# Antibody variants against the Copine-B C2 domain

The target is the C2 domain of Copine-B from Dictyostelium discoideum: ETGVIEITAEEIRETGHNFLFKINGTKLDKKDLFTSDPYFKIYKTSSSGNVLVYQSVVIKNTLNPNYEPVMMKLEELNNGDMFRELVFEFWDHDSVGEHDFIGLFTTNADTVLKGITREFPLIN

The starting antibody Fv, numbered sequentially along each chain: VH: QVQLVQSGAEVKKPGASVKVSCKAFGYTFLDSKIHWVRQAPGQGLEWVGWIDPNFLEINYAQKFQGRVTMTRDTSISTAYMELSRLRSDDTAVYYCARRDKYDKHDVIWGQGTMVTVSS VL: DIQMTQSPSSVSASVGDRVTIACRASESISNKLNWYQQRPGKAPQLLIYAADKLGSGVPSRFSGSGSGTDFTLTINSLQPEDFATYYCQQRNSPFRTFGGGTKLEIK

Here is the predicted structure of the unmutated complex.
């Protein structure tokens, strides 16, 4: 298996209904690679397919990225449904070749906010 | 279901420009780079360049540097290739192509756009 | 630019024959070599990737071999649908280059 993602999050209610989350990765590599330029995408699931709701910056030359915290409106993330399935895809950016898929996991806002499961292995 | 549909044939005079479009269907446009390849009548394939529609990263073959511009419009899932200062040896079929997000050996080509440059 | 040289430029063969097509790179490209098949009037189709791996749906009579600078495409027991033009393409550089092509004609 390629790597593990840690997520911590909290719910912010003062200025609307927001989700504040922080993502870190460990060993985000592909087989036979020694370094990576990782970024990630978050999709919300729907009956007509997955919808991209967030894309991270690329962090260059690391297998263990630490992304800055992100604030999103829950309406944008999951249409206000804390149990909506979210897909987190992790990619290795390549400005000269093809981007490489590292792996994915699925979760939902309720699971992440409860904090019982904070680490998600990437599936490839 | 996955396909790339290109704009129609063009006839141009030397010195003009041409802009060919490539509209994506059946996949997330931002997930794949779009390559442009041309083929003059009776000749082999020639790579023109590629654009990454997500990061807007672009590479042109040296032969075309300064004459080609690749752009995209994400709102309609369409990539463009514009070639300027046309000359007769630019007469060719121009193809767009992309690789699958997960199955990188699955390459889909557009139908081709004939560009004819004649005086 | 990495130069790709194909040989022969054309070959005549009969149904059932075995044909070998060569491709040489001007510098090492490891195994980052694709083969494409182009039937008359059609867009190219991926045949072989990573020098020796069959593309999706490609019949087992096709095979590729080589690494570094010297590569071959072999077609065992030619079928009528195999009469086409074949191109190699290196993907080692962001600046892709194709070989000049090999036209396979019916004898």
């Amino acid at each position: 298996e390629t790597g593990v993602i840690e997520i911590t999050a909290e719910e912010i209610r003062e200025t609307g209904h927001n989700f504040l989350f922080k993502i870190n990765g460990t060993k985000l590599d592909k087989k036979d690679l020694f370094t990576s330029d990782p970024y990630f995408k978050i999709y919300k699931t729907s009956s007509s397919g997955n919808v991209l709701v967030y894309q991270s910056v690329v962090i260059k030359n690391t297998l263990n990225p630490n992304y800055e915290p992100v604030m999103m409106k829950l309406e944008e993330l999951n249409n206000g449904d804390m149990f909506r399935e979210l897909v987190f895809e992790f990619w290795d950016h390549d400005s000269v070749g093809e981007h490489d898929f590292i792996g994915l996991f699925t979760t939902n806002a309720d699971t992440v906010l409860k904090g019982i499961t904070r680490e998600f292995p990437l599936i490839n | 279901q996955v396909q790339l549909v290109q704009s129609g044939a063009e006839v141009k005079k030397p010195g003009a420009s041409v802009k060919v479009s490539c509209k994506a269907f059946g996949y997330t446009f931002l997930d794949s780079k779009i390559h442009w390849v041309r083929q003059a009548p009776g000749q082999g394939l020639e790579w023109v360049g590629w654009i990454d529609p997500n990061f807007l990263e672009i590479n042109y073959a040296q032969k075309f540097q300064g004459r080609v511009t690749m752009t995209r419009d994400t709102s309609i899932s369409t990539a463009y290739m514009e070639l300027s200062r046309l000359r007769s040896d630019d007469t060719a079929v121009y193809y767009c192509a992309r690789r699958d997000k997960y199955d990188k050996h699955d390459v889909i080509w557009g139908q081709g756009t004939m560009v004819t440059v004649s005086s | 630019d990495i130069q790709m040289t194909q040989s022969p430029s054309s070959v005549s063969a009969s149904v059932g024959d075995r044909v070998t097509i060569a491709c040489r790179a001007s510098e090492s490209i490891s195994n980052k070599l694709n083969w494409y098949q182009q039937r008359p009037g059609k867009a190219p189709q991926l045949l072989i990737y990573a020098a020796d791996k069959l593309g999706s749906g490609v019949p087992s009579r096709f095979s590729g071999s080589g690494s570094g600078t010297d590569f071959t495409l072999t077609i065992n027991s030619l079928q009528p649908e195999d009469f086409a033009t074949y191109y190699c393409q290196q993907r080692n550089s962001p600046f892709r280059t194709f070989g000049g092509g090999t036209k396979l004609e019916i004898k």

All structures and binding outcomes here are predicted by computation, and none has been measured.

1. What happens when heavy-chain Phe55Tyr adds a hydroxyl to a ring in CDR-H2? Result: The swap is predicted to diminish binding, so the starting design remains the parent, the best design so far. Phe55 nestles against target Tyr39, Val58, His93 and His99, whereas the tyrosine candidate cannot be placed reliably on the target. The hydroxyl may lack room or a hydrogen-bond partner in this cluster.

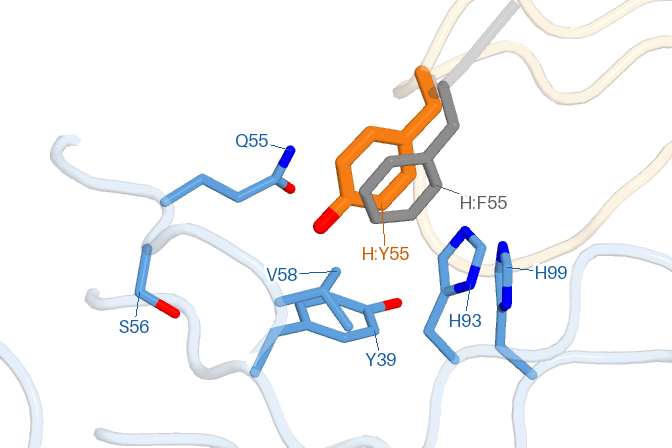
Heavy-chain Phe55Tyr, with the old side chain in gray, the new one in orange, and target residues including Tyr39, Val58, His93 and His99 in blue. Throughout, dashed lines are the polar contacts of just the one model drawn; a bond that most other predictions lack is treated as absent in the text.

2. How does heavy-chain Phe55Tyr/Glu57Arg, which also reverses a charge in CDR-H2, compare with the parent? Result: It comes out behind in the prediction and is set aside. Glu57 hydrogen-bonds to target His93 and rests against target Ser95, so both swaps alter residues that meet the same histidine. The candidate's binding geometry is uncertain, and because Phe55Tyr is unfavorable alone, the arginine's own effect is unknown.

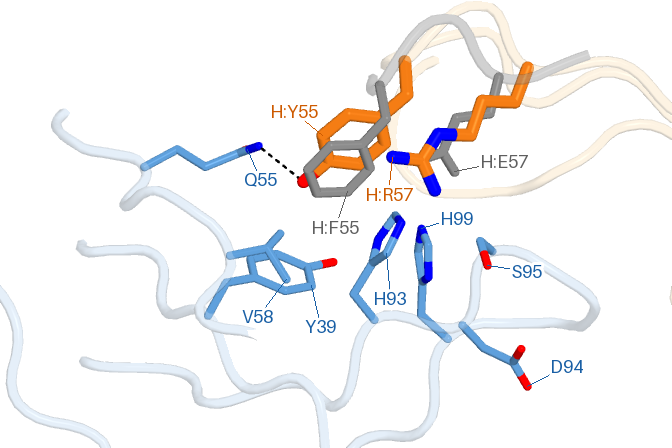
Heavy-chain Phe55Tyr/Glu57Arg beside target Tyr39, Val58, His93, Ser95 and His99.

3. What is the effect of heavy-chain Lys33Arg/Lys104Pro, in CDR-H1 and CDR-H3? Result: The pair is predicted to boost binding, and this candidate becomes the parent. Arg33 keeps the lysine's hydrogen bonds to the backbone of target Asp94 and Gly97, and trades packing against target Glu98 and His99 for a hydrogen bond to His99. Lys104 has a salt bridge to target Asp100 but also lies near the like charge of target Lys30, while Pro104 makes no lasting contact. Heavy-chain Tyr102 gains packing against target Trp91 as well. Less repulsion or a stiffer loop could help, though neither swap can be credited separately here.

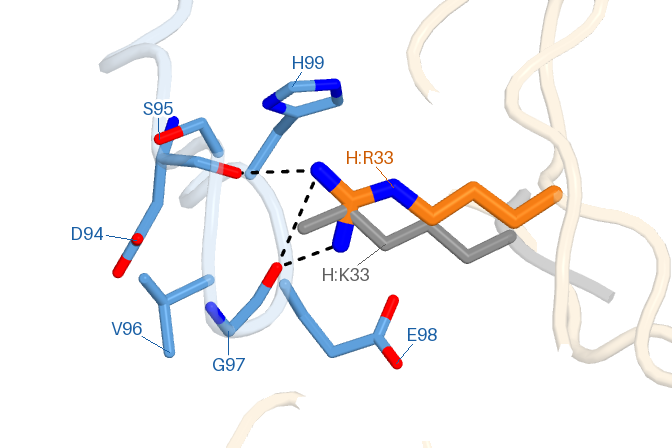
Heavy-chain Lys33Arg beside the target loop from Asp94 to His99.

4. How does heavy-chain Asp52Ser, a smaller and uncharged residue in CDR-H2, fare? Result: Predicted affinity is much lower, and Asp52 stays. The aspartate hydrogen-bonds to target His99, and with serine the model finds no dependable bound arrangement. Serine can form hydrogen bonds too, so the loss suggests that this histidine needs the reach or charge of a carboxylate.

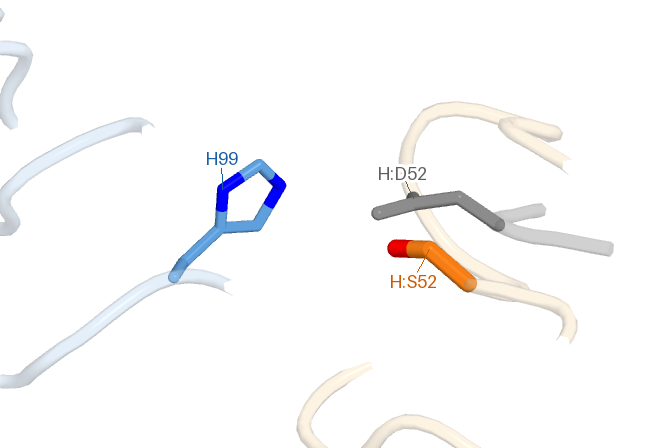
Heavy-chain Asp52Ser beside target His99.

5. What follows from heavy-chain Tyr102Ser in CDR-H3? Result: The swap is predicted to be deleterious and is dropped. Tyr102 hydrogen-bonds to target Glu89 and lays its ring against target Trp91 and Phe101. The serine's contacts cannot be assigned with confidence, but so short a side chain probably leaves those aromatic residues uncovered.

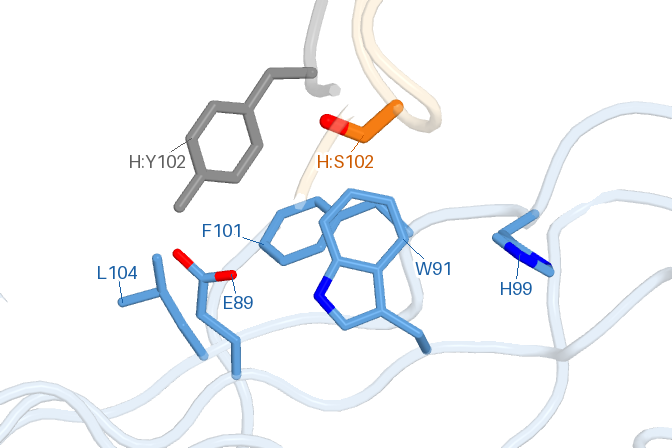
Heavy-chain Tyr102Ser, overlaid on the parent's pose, with target Glu89, Trp91 and Phe101.

6. What does light-chain Ser93Asp, a new negative charge in CDR-L3, do? Result: The candidate comes out ahead in the prediction and is the new parent. Ser93 has no consistent contact with the target, whereas Asp93 lies against target Gly97. It also approaches the like charge of target Glu98. The added packing may outweigh that repulsion, which nearby light-chain Arg91 and Arg96 could soften.

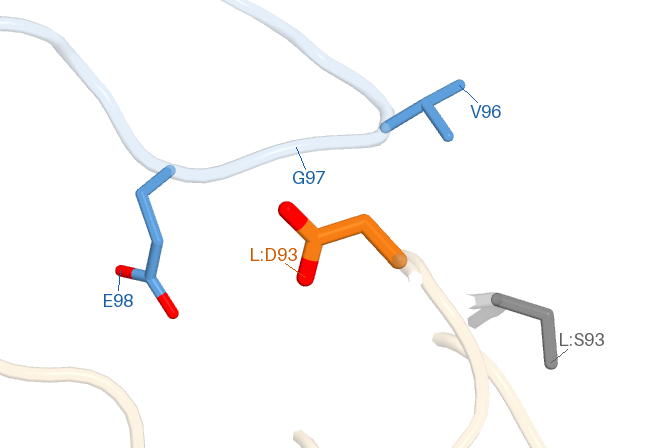
Light-chain Ser93Asp with target Val96, Gly97 and Glu98, the earlier binder overlaid on the candidate's pose.

7. What if heavy-chain Tyr102Phe removes only the hydroxyl from this CDR-H3 residue? Result: Predicted affinity is higher, and the swap is carried forward. Phe102 gives up the hydrogen bond to target Glu89 but packs against that residue, and it still covers target Trp91 and Phe101. A close approach between the positive charges of heavy-chain Lys101 and target Lys41 also disappears. Taken with the serine candidate, this suggests that the ring is what matters. An interface hydrogen bond does not always repay the cost of stripping water from its partners.

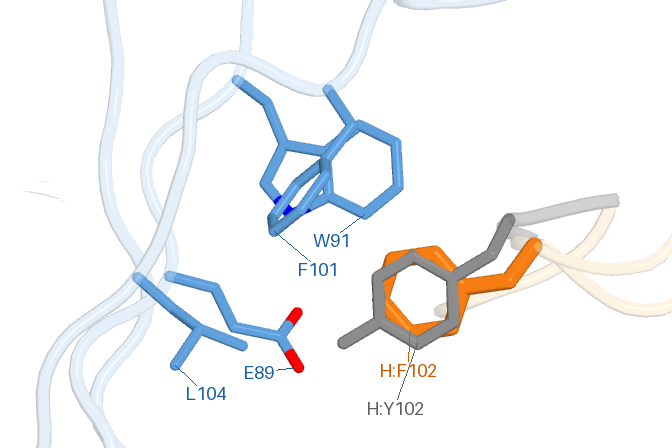
Heavy-chain Tyr102Phe among target Glu89, Trp91, Phe101 and Leu104.

8. Where does heavy-chain Asn54Asp/Phe55His, at adjacent CDR-H2 positions, rank? Result: It comes out far behind in the prediction, leaving the parent unchanged. In the parent, Asn54 hydrogen-bonds to target Gln55, and Phe55 sits against target Tyr39, Val58, His93 and His99. No trustworthy complex emerges for the candidate. Histidine's smaller, more polar ring may suit that cluster poorly, although the new charge at position 54 could also contribute.

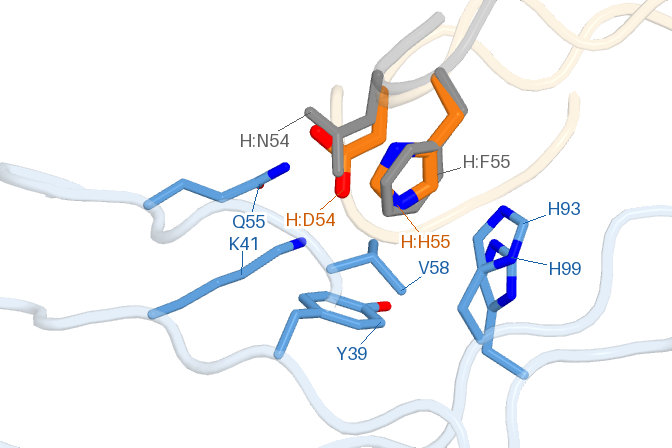
Heavy-chain Asn54Asp/Phe55His, overlaid on the parent's pose, with target Tyr39, Gln55, Val58, His93 and His99.

9. What comes of heavy-chain Asn54Glu/Lys101Leu, in CDR-H2 and CDR-H3? Result: Together the swaps are predicted to diminish binding sharply, and neither is kept. Lys101 forms a salt bridge with target Glu89, hydrogen-bonds to target Tyr43 and lies along target Trp91. Leucine could supply packing but neither polar interaction, and glutamate may disturb the contact between position 54 and target Gln55. The candidate's placement is unresolved, and the loss cannot be divided between the swaps.

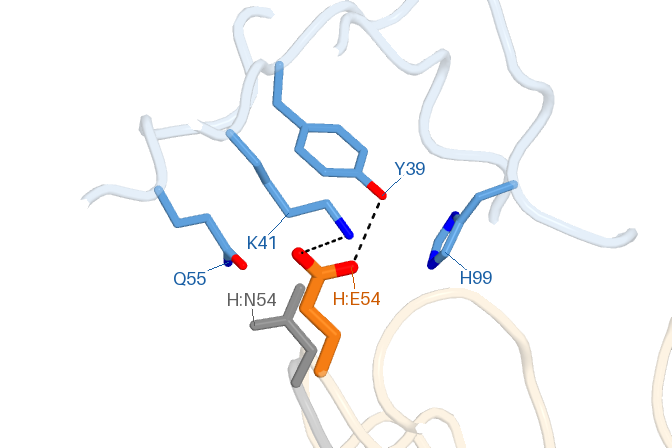
Heavy-chain Asn54Glu near target Tyr39, Lys41, Gln55 and His99.

10. How does the design respond to heavy-chain Asp31Trp/Asp52Gly, in CDR-H1 and CDR-H2? Result: The pair is predicted to be strongly deleterious, so the parent stands. Asp31 makes a salt bridge with target Lys41 and a hydrogen bond to target Tyr43, while Asp52 bonds to target His99. With both carboxylates gone, the model cannot settle on a binding mode. Given the outcome of Asp52Ser, the glycine might explain the drop by itself, so this says little about Trp31.

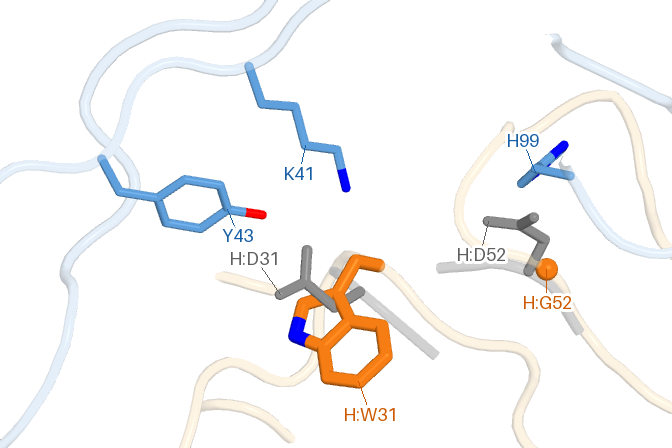
Heavy-chain Asp31Trp/Asp52Gly, overlaid on the parent's pose, with target Lys41, Tyr43 and His99.

11. What does heavy-chain Phe55Tyr do in the current parent? Result: Predicted affinity is far lower, and phenylalanine is retained. Phe55 still meets target Tyr39, Val58, His93 and His99, and the tyrosine version again lacks a reliable fit. The swaps adopted elsewhere have apparently not made this site any more accepting of a hydroxyl.

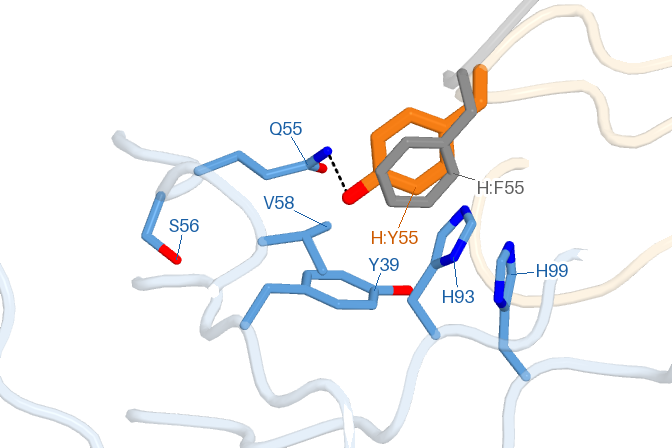
Heavy-chain Phe55Tyr with target Tyr39, Gln55, Ser56, Val58, His93 and His99.

12. What is the outcome of heavy-chain Phe55Ser/light-chain Arg96His, in CDR-H2 and CDR-L3? Result: The combination is predicted to diminish binding greatly and is discarded. Serine removes the ring that covers the cluster around target Tyr39, while Arg96 only grazes target Glu98 in this parent. That makes the missing ring the likelier cause, but the swaps are not separated and the new contacts are uncertain.

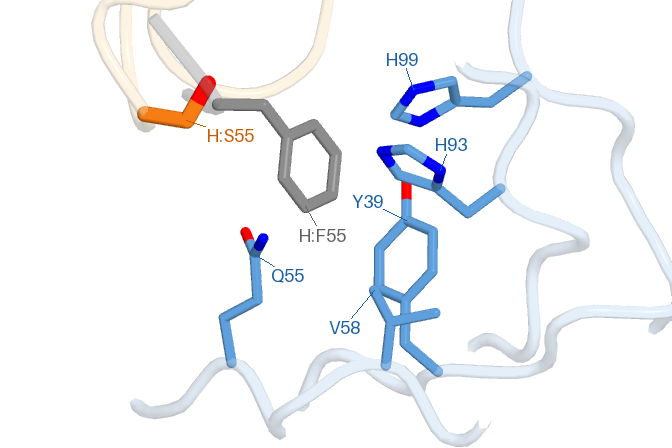
Heavy-chain Phe55Ser facing target Tyr39, Val58, His93 and His99.

13. What happens with heavy-chain Lys101Val/light-chain Arg91Tyr, in CDR-H3 and CDR-L3? Result: This candidate falls far behind in the prediction, and the parent carries on. Each original residue forms a salt bridge, Lys101 with target Glu89 and Arg91 with target Glu98. Lys101 also engages target Tyr43 and Trp91. The candidate yields no convincing complex, plausibly because both glutamates lose a positive partner, though either swap could dominate.

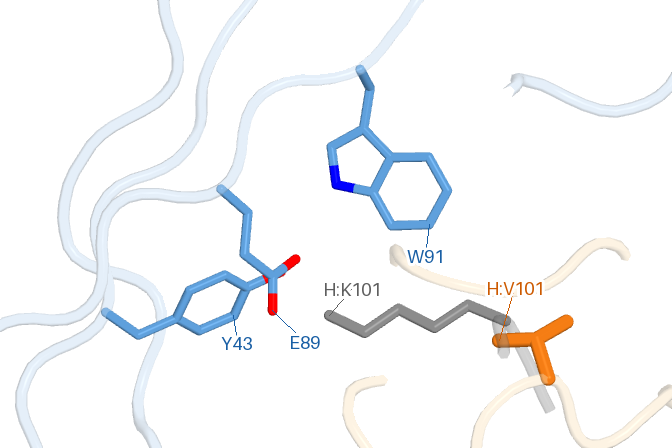
Heavy-chain Lys101Val, overlaid on the parent's pose, with target Tyr43, Glu89 and Trp91.

14. How does light-chain Asp93Tyr, which puts a large ring in CDR-L3, perform? Result: It is predicted to be deleterious, and Asp93 remains. In this parent the aspartate fits against target Val96 and Gly97, whereas tyrosine holds no stable contact. With serine also failing to engage, the target loop seems to suit aspartate's intermediate size or its charge. A larger side chain need not make more contact.

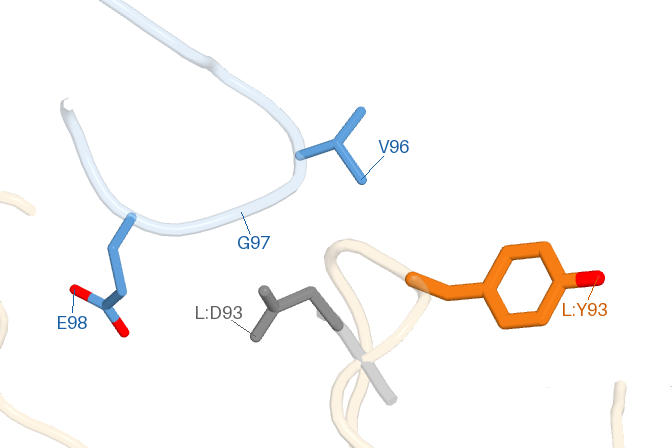
Light-chain Asp93Tyr beside target Val96, Gly97 and Glu98.

15. What about heavy-chain Arg33Lys/Asn54Ala, which returns lysine to CDR-H1 and shortens a CDR-H2 side chain? Result: The pair is predicted to be beneficial, and both swaps enter the parent. Lys33 keeps the hydrogen bond to the backbone of target Gly97 but lacks arginine's bond to target Asp94. Ala54 merely brushes target Gln55, to which asparagine hydrogen-bonds. Elsewhere, heavy-chain Leu30 gains packing against target Leu52 and heavy-chain Trp50 against target Val96, although heavy-chain Lys101 again nears target Lys41. A small shift toward nonpolar packing may more than repay the lost bonds, but which swap is responsible is unknown.

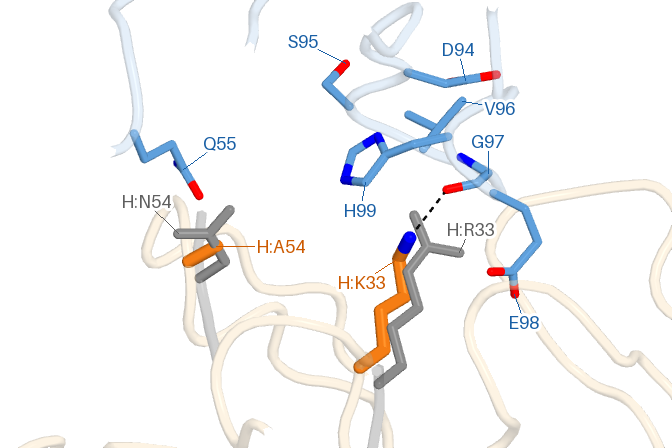
Heavy-chain Arg33Lys/Asn54Ala with target Gln55 and the target loop from Asp94 to His99.

16. How does heavy-chain Phe55Thr, a short branched residue in CDR-H2, compare? Result: Predicted affinity is much lower, so the swap is not adopted. The model cannot position this candidate with any certainty. Threonine is probably too small to span target Tyr39, Val58, His93 and His99 as phenylalanine does. Along with the tyrosine candidates, this points to a site that favors a ring without a polar tip.

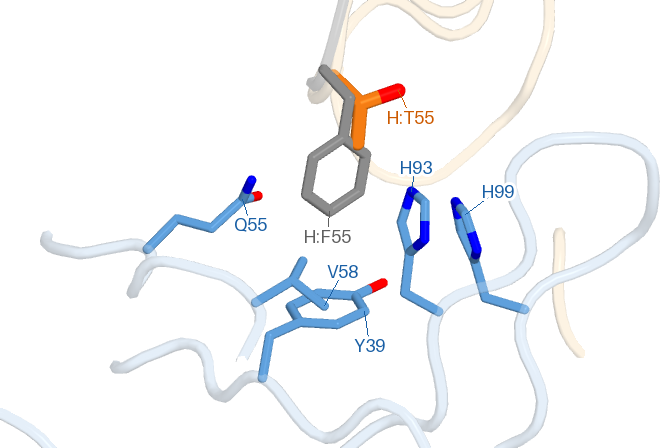
Heavy-chain Phe55Thr, overlaid on the parent's pose, with target Tyr39, Val58, His93 and His99.

17. What is the effect of heavy-chain His105Ala in CDR-H3? Result: The swap is predicted to boost binding and is kept. Neither histidine nor alanine makes a persistent contact with the target, and light-chain Arg96 loses a salt bridge to target Glu98. The contacts do not explain the gain, and an effect on the shape of CDR-H3 is only a possibility.

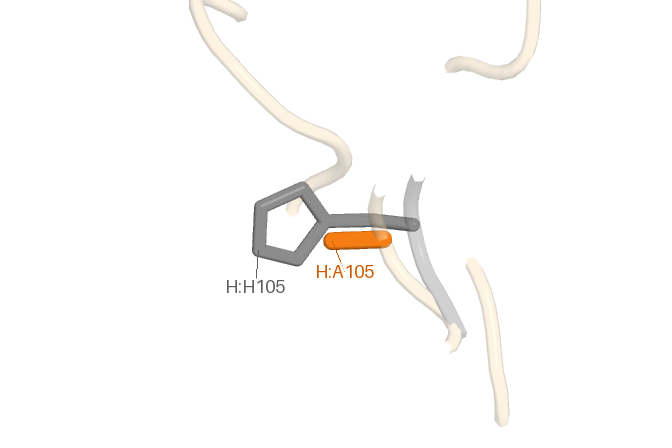
Heavy-chain His105Ala, with no target residue close enough to be drawn.

Candidate 17 is the best design overall, with a predicted affinity far higher than that of the start. It carries heavy-chain Asn54Ala/Tyr102Phe/Lys104Pro/His105Ala and light-chain Ser93Asp, with heavy-chain position 33 back at lysine.

Its sequence is: VH: QVQLVQSGAEVKKPGASVKVSCKAFGYTFLDSKIHWVRQAPGQGLEWVGWIDPAFLEINYAQKFQGRVTMTRDTSISTAYMELSRLRSDDTAVYYCARRDKFDPADVIWGQGTMVTVSS VL: DIQMTQSPSSVSASVGDRVTIACRASESISNKLNWYQQRPGKAPQLLIYAADKLGSGVPSRFSGSGSGTDFTLTINSLQPEDFATYYCQQRNDPFRTFGGGTKLEIK

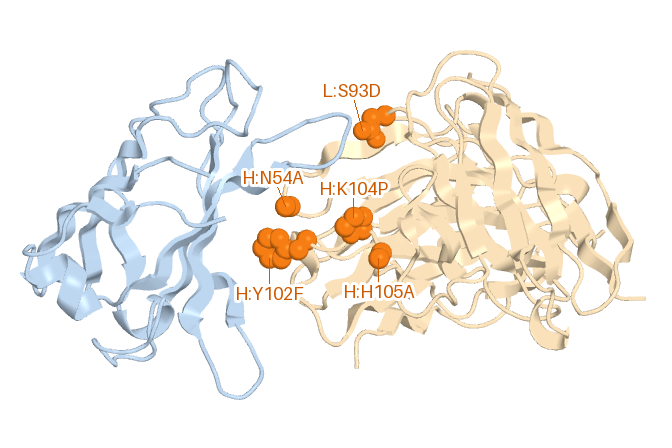
The whole final complex, with the target in pale blue, the binder in pale orange, and side chains that differ from the start as orange spheres.

Against this target, the predictions favor plain aromatic rings at two sites: heavy-chain Phe55 against target Tyr39, Val58, His93 and His99, and heavy-chain Phe102 against target Trp91 and Phe101. At each, phenylalanine ranks above both tyrosine and a small polar residue. They also strongly favor aspartate over serine at heavy-chain position 52, facing target His99.

Around these, the favored design pairs heavy-chain Asp31 with target Lys41, heavy-chain Glu57 with target His93, heavy-chain Lys101 with target Glu89, and light-chain Arg91 with target Glu98. These charged residues are changed only in double swaps, so their individual worth is less certain. The target loop at Val96 and Gly97 is met by a backbone hydrogen bond from heavy-chain Lys33 and by packing from heavy-chain Trp50 and light-chain Asp93 and Pro94. Heavy-chain Thr28 and Leu30 cover target Leu52.

At heavy-chain positions 54, 104 and 105, the predictions favor designs with compact, uncharged residues, though only Ala105 is tested alone. They weigh against adding a hydroxyl to either key ring, shrinking those rings, putting bulky tyrosine at light-chain position 93, or stripping away the charged partners of target His99, Glu89 and Glu98.